A glutamine in a loop near the C terminus of a Bacillus YopX family protein lay within the site addressed by a 119-residue nanobody. All structures and changes in binding were computed, and none was measured experimentally.

Target sequence: MSIIKIRYAFRHKETGNIELKTYSIGQLEGRPARKLSPVFCEEFGYELINRDLYTGLKDKNGREIYDHDLAVFLGRTYTVCYFNGYYALTLNSSNINCIPLNSGIQIEVIGDVYQKPKVLGGAKR

Starting nanobody sequence: QVQLQESGGGLVQPGGSLRLSCAASGFTFNVLYESWVRQAPGEGREWVSSINVIFNLTYYADSVKGRFTIARDNVKNTLYLLMDSLKSDDTAVYYCAREGLHLSDPASWGQGTQVTVSS

Predicted starting complex, target first:
Amino acid sequence: MSIIKIRYAFRHKETGNIELKTYSIGQLEGRPARKLSPVFCEEFGYELINRDLYTGLKDKNGREIYDHDLAVFLGRTYTVCYFNGYYALTLNSSNINCIPLNSGIQIEVIGDVYQKPKVLGGAKR
Amino acid sequence: QVQLQESGGGLVQPGGSLRLSCAASGFTFNVLYESWVRQAPGEGREWVSSINVIFNLTYYADSVKGRFTIARDNVKNTLYLLMDSLKSDDTAVYYCAREGLHLSDPASWGQGTQVTVSS
């Protein structure tokens, strides 16, 4: 039986920084909001972008697959989306060339749709 | 194959405004970001602004923050850059770009539109 997990995506209003925070349903129900993370506090300037559900599936490397992940299948990159009652590999979040996601498909998660644009350049500390 | 065409450039006085457009046609690739990048004569490319096409998250370079606004019209499949309070330092060829989902995928670029801010 799959455990319910939610990935919260936050964006800092001033800096644009993205914070991803993942919790199981047990963690969410067993912890007051003040104990979750600073990103839930308005005073720190974060706004919620979306809640991504765990699909219940893992990629070929055992990595959990979430809604709005980026995944490679047969040399092409797709977005994982919930569509017509199921999760699918989609192009541009549409049903054109949609491939239903199930345990028989071997994909590799390579990131998510929240990552910084590559033309921004990578910043090192 | 995607073809990108910028338009809306021109000659303006300091403090003036322009709206750049980038129309996309042809085959659509899986796209995560649409961006504006500029290049002044003799200089490298400078990132200006980006928009995440899935959640409409906007990003701006410090040099343009508060003066420029990136926007997208999904019906027209057109990217815009609204430029206000233009300065001479904004003089450049402005390109739109589309970044693919895969980190190794090359960006698609337009041909550019000239913006000149001069008295």

Residues were numbered sequentially along each chain, not by an antibody scheme. Every substitution was made in the nanobody, and each mutant was compared with the reference, meaning the best design up to that point.

With Y33→L, the nanobody was predicted to bind the target far worse. In the reference, this CDR1 tyrosine hydrogen-bonded to the backbone of target Q115 and lay against target K116 and P117. The mutant could not be placed reliably on the target. Leucine has neither the hydroxyl nor the flat ring, which together probably suited this loop.

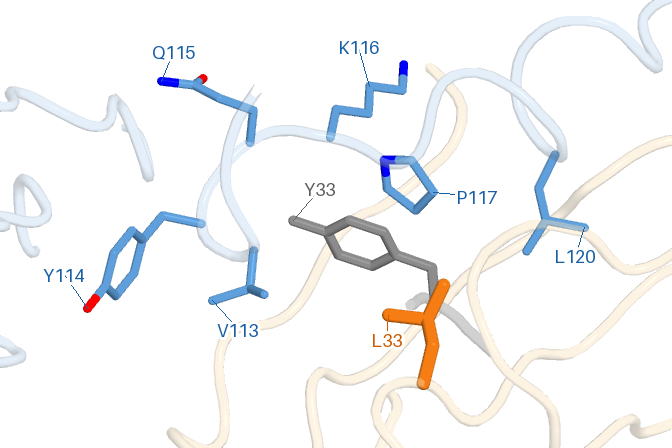
Y33→L beside target Q115, K116 and P117, with the old side chain gray, the new one orange and target residues blue. Each close-up shows one of several predicted models, with close polar atoms joined by dashes; the discussion ignores those that don't recur across predictions.

With L103→P, the nanobody likely ranked above the reference as a binder. The CDR3 leucine had only grazed target K118, and proline grazed target I110 and K118. Elsewhere, binder Y59 and W109 gained packing against target R11 and V119, respectively, while binder V31 lost a backbone hydrogen bond to target N92. Proline may have acted indirectly by restricting the shape of CDR3. This mutant became the reference.

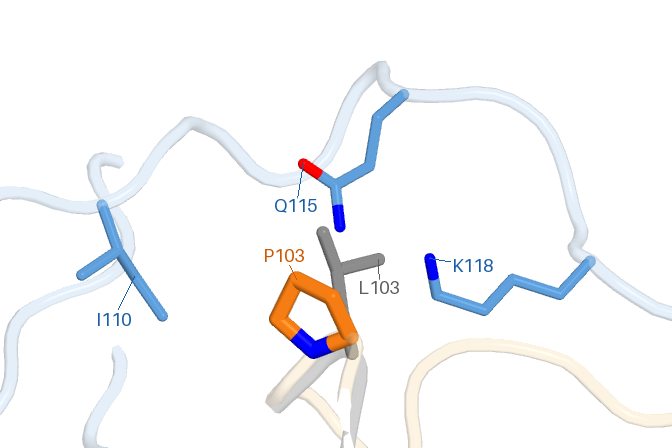
L103→P near target I110, Q115 and K118.

After L57→W, predicted affinity fell sharply. The CDR2 leucine had rested on target strand residues R11 and I49, whereas the mutant had no dependable binding mode. The indole was perhaps too bulky for this surface, and leucine was retained.

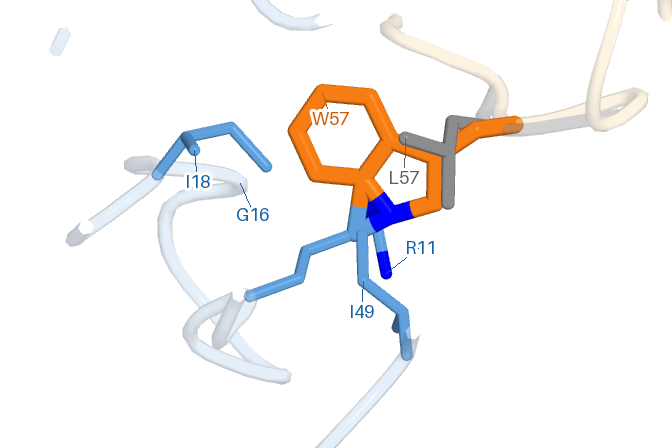
L57→W with target R11, I18 and I49.

F55→I made modelled binding stronger. The CDR2 phenylalanine had contacted target I49, N50, H68, V113 and Y114, of which isoleucine kept only V113 and Y114. The contacts alone did not explain the gain, although a smaller hydrophobic side chain may have seated more easily. The substitution joined L103→P in the reference.

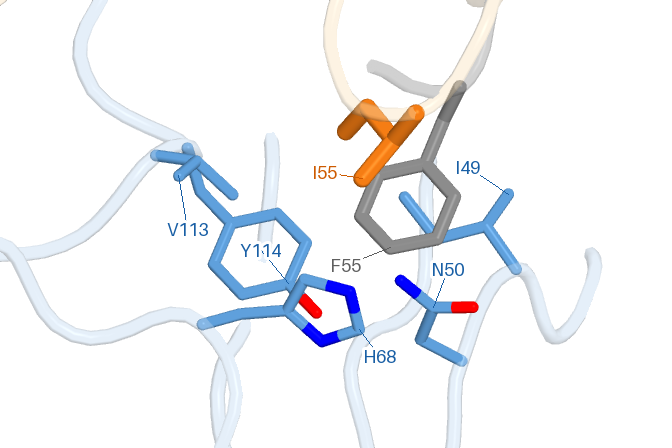
F55→I among target I49, N50, H68, V113 and Y114.

Once Y33→Q was introduced, the computed interaction weakened. Glutamine hydrogen-bonded to the backbone of target Q115 and K116 and still touched P117, but lacked the tyrosine's packing against Q115 and K116. Binder Y59 also exchanged target G16 for P117. Hydrogen bonding apparently could not make up for the ring, and tyrosine was kept.

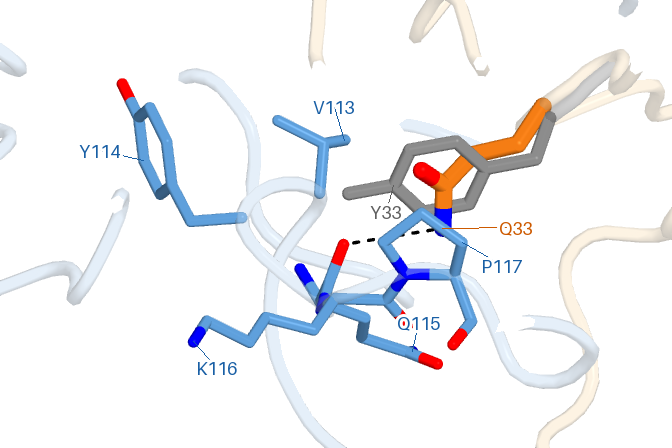
Y33→Q alongside target Q115, K116 and P117.

The L57→Y mutant was expected to bind less well than the reference. Tyrosine reached target R11 and I49, as leucine had, but nearby binder I55 lost contact with target V113. As with tryptophan, a large aromatic group may have disturbed the fit of CDR2, and it was not adopted.

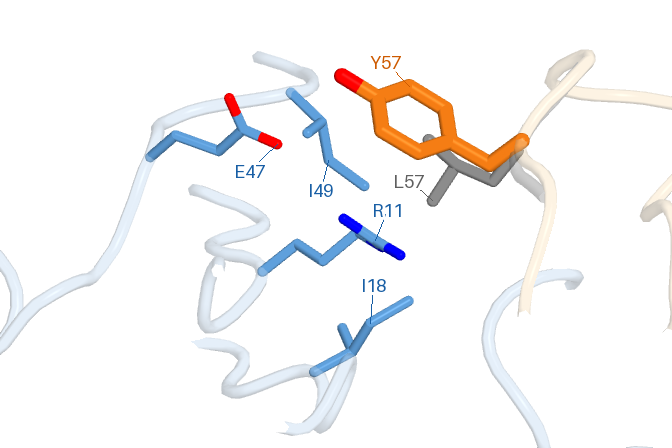
L57→Y next to target R11, I18, E47 and I49.

With V31→A, the nanobody likely ranked alongside the reference, which stayed unchanged. Both side chains at this CDR1 position only brushed target N92, so trimming the valine presumably removed little of use.

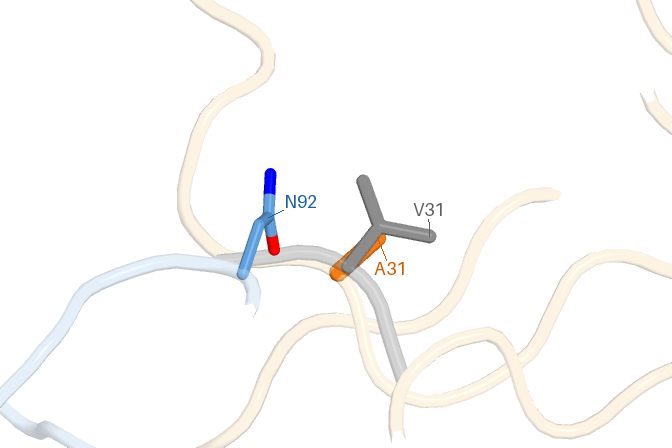
V31→A near target N92.

Following Y59→G, predicted affinity stayed about the same. The CDR2 tyrosine had lain against target R11 and G16, whereas glycine made no persistent contact, and binder S50 lost its packing with target P117. These contacts appeared dispensable, but the substitution was not carried forward.

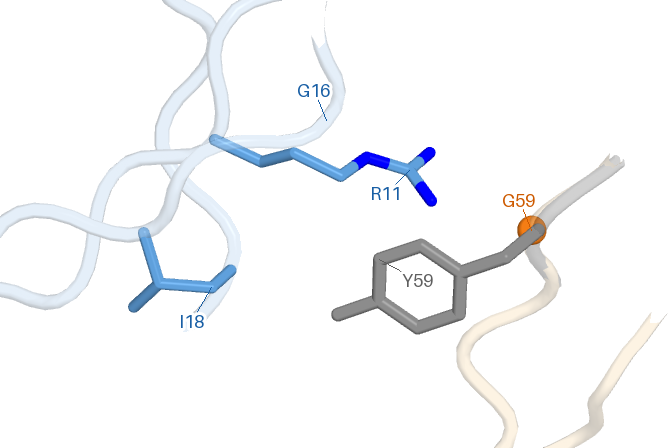
Y59→G with target R11, G16 and I18.

S35→M made predicted binding weaker. Serine, at the end of CDR1, had scarcely reached V119 in a target helix. Methionine packed against that valine, but binder V37 lost its own contact with it, and binder S50 parted from target P117. The longer side chain probably crowded its neighbours, and serine was retained.

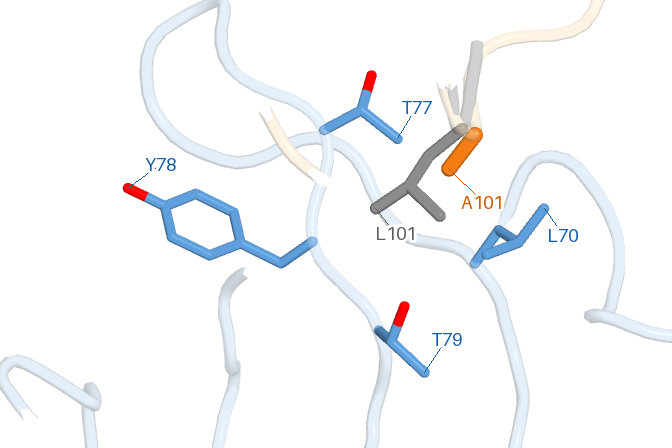
L101→A beside target L70, T77, Y78 and T79.

That substitution is set in order by the mutant tested immediately before it. Once L101→A was introduced, the modelled interaction remained about as strong. The CDR3 leucine had covered target L70, T77 and Y78. Alanine kept L70 and gained a backbone hydrogen bond to target Q115, while binder F29 met target R76 and binder N30 hydrogen-bonded to target T79 and the backbone of T77. These gains may have offset the lost packing. The reference was unchanged, so S35→M was made with leucine still at binder position 101.

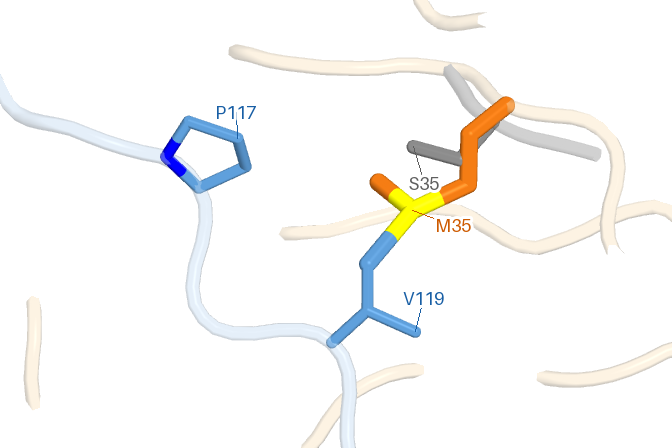
S35→M beside target P117 and V119.

When L101→D was made, the nanobody was predicted to bind worse. Aspartate still touched target L70 and T77 but lost Y78. Since alanine had been tolerated, the likelier cause was a charged carboxylate against a partly hydrophobic patch, rather than smaller size. Leucine was kept.

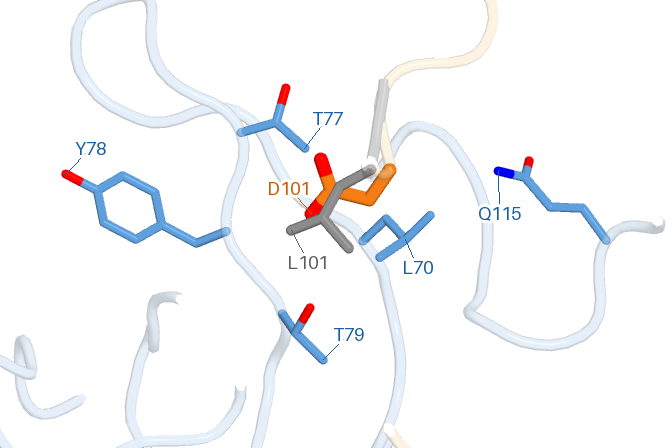
L101→D among target L70, T77, Y78 and Q115.

With Y33→V, the nanobody likely ranked below the reference. Valine touched only target P117, giving up the hydrogen bond to Q115 and the packing along Q115 and K116. Binder Y59 also lost target R11 and G16. A short nonpolar side chain seemed unable to span the loop as tyrosine did.

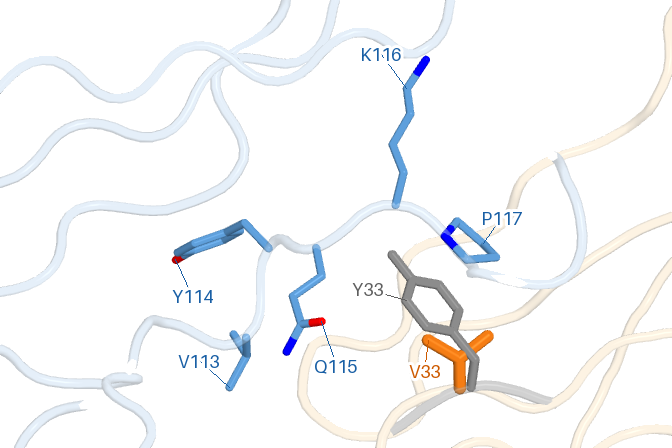
Y33→V near target Q115, K116 and P117.

After L32→D, computed affinity dropped steeply. The CDR1 leucine had nestled against target V113 and Q115, and no trustworthy arrangement of the mutant complex emerged. Aspartate probably both removed hydrophobic packing and brought a charge that was costly to bury.

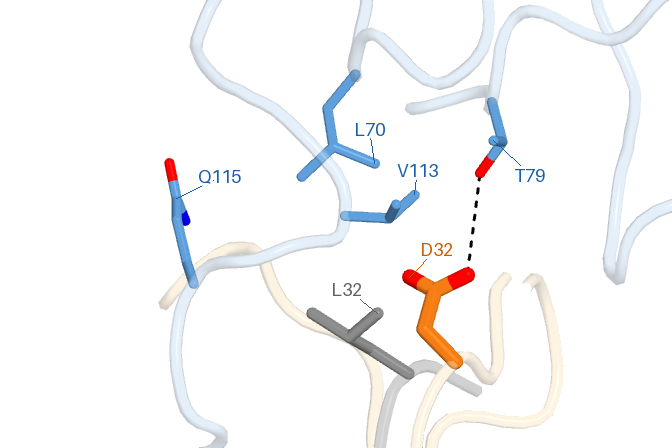
L32→D with target L70, T79, V113 and Q115.

D105→E made no appreciable difference to predicted binding and was not adopted. Either CDR3 residue formed a backbone hydrogen bond to target K118, an interaction that should depend little on side-chain length. Binder P103 gained packing with target I110, while binder Y59 lost target R11.

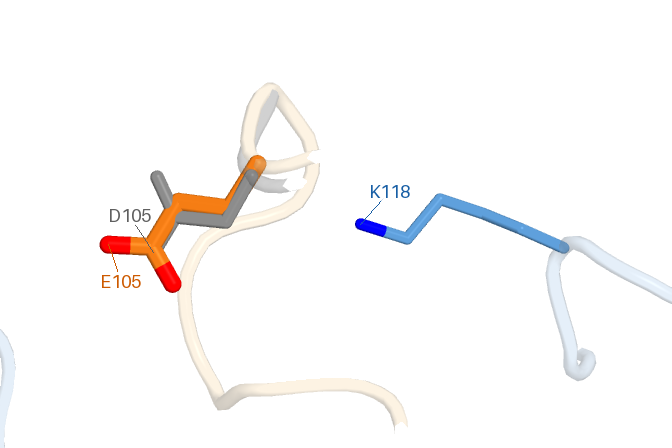
D105→E next to target K118.

Once I54→V was introduced, the modelled interaction persisted at about the same strength. Valine preserved this CDR2 position's contact with target V113, suggesting that the extra carbon of isoleucine was not needed. Binder V31 regained its backbone hydrogen bond to target N92, and binder W47 reached target V119. The reference kept isoleucine.

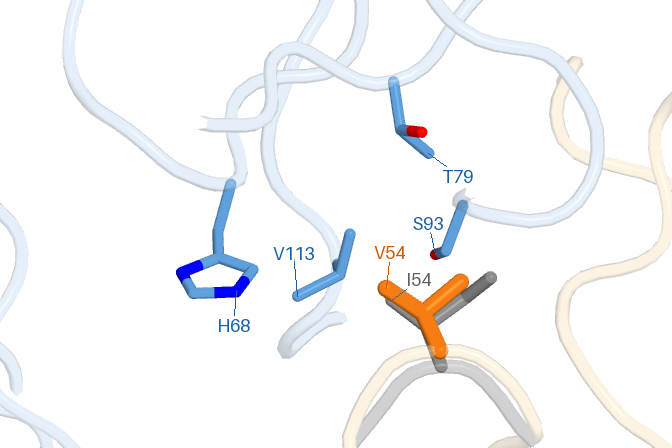
I54→V among target H68, T79, S93 and V113.

With S35→K, the nanobody was expected to bind far worse. Serine had made only glancing contact with target V119, and the lysine mutant could not be positioned with confidence. As with methionine, length was a plausible problem, here compounded by a charge beside a hydrophobic residue.

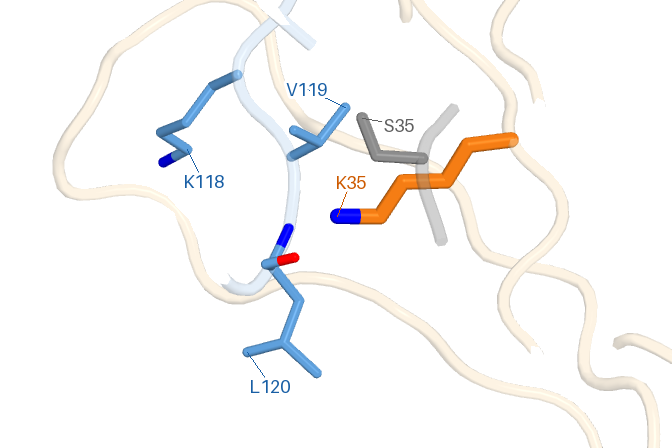
S35→K near target K118, V119 and L120.

The N30→S mutant likely ranked level with the reference and was not carried forward. A backbone hydrogen bond from this CDR1 position to target N92 gave way to one between the main chains of binder S30 and target L91. The identity of the side chain seemed to matter little in this exchange.

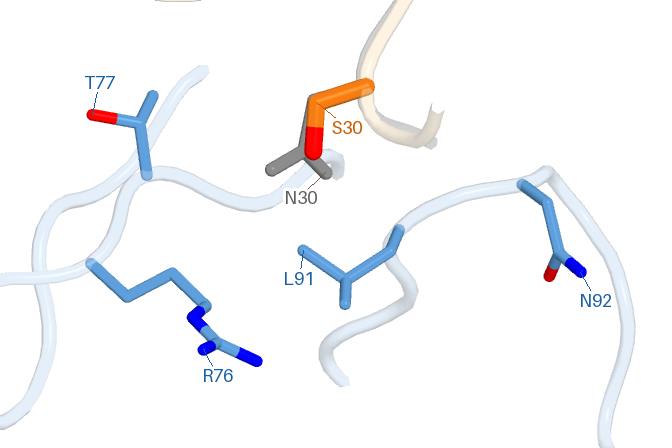
N30→S beside target R76, T77, L91 and N92.

The best design overall carried L103→P and F55→I. It ranked far above the starting nanobody in predicted binding, and its interface was modelled with moderate confidence.

Final nanobody sequence: QVQLQESGGGLVQPGGSLRLSCAASGFTFNVLYESWVRQAPGEGREWVSSINVIINLTYYADSVKGRFTIARDNVKNTLYLLMDSLKSDDTAVYYCAREGLHPSDPASWGQGTQVTVSS

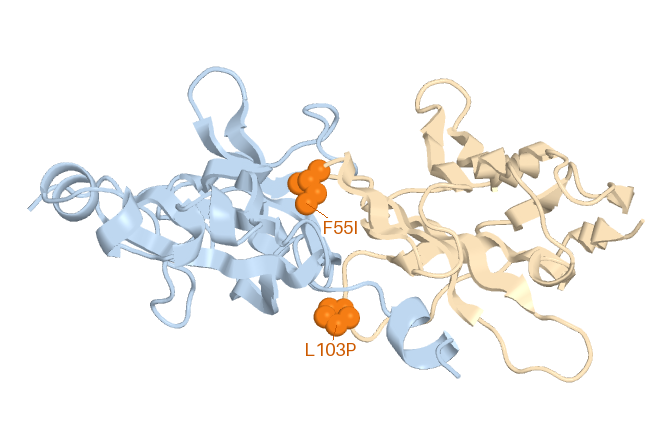
The whole final complex, with the target pale blue, the binder pale orange and the side chains changed by F55→I and L103→P as orange spheres.

Taken together, the predictions favored a binder built around target V113 to P117 and the helix that followed. Binder position 33 did best with tyrosine, which combined ring packing with a hydrogen bond to the backbone of target Q115, and position 32 with hydrophobic leucine. In CDR2, moderately sized aliphatic side chains were preferred: isoleucine or valine at 54, isoleucine at 55 against target V113 and Y114, and leucine at 57 against target R11 and I49. A small serine suited binder position 35, facing target V119, and proline suited 103. Binder N52 and E99 also hydrogen-bonded to the target backbone, but neither was varied.

Binder positions 30, 31, 59 and 105 tolerated the substitutions tried, and 101 tolerated alanine. The predictions disfavored aspartate at 32 or 101, long side chains at 35, large aromatics at 57 and every tested replacement of Y33.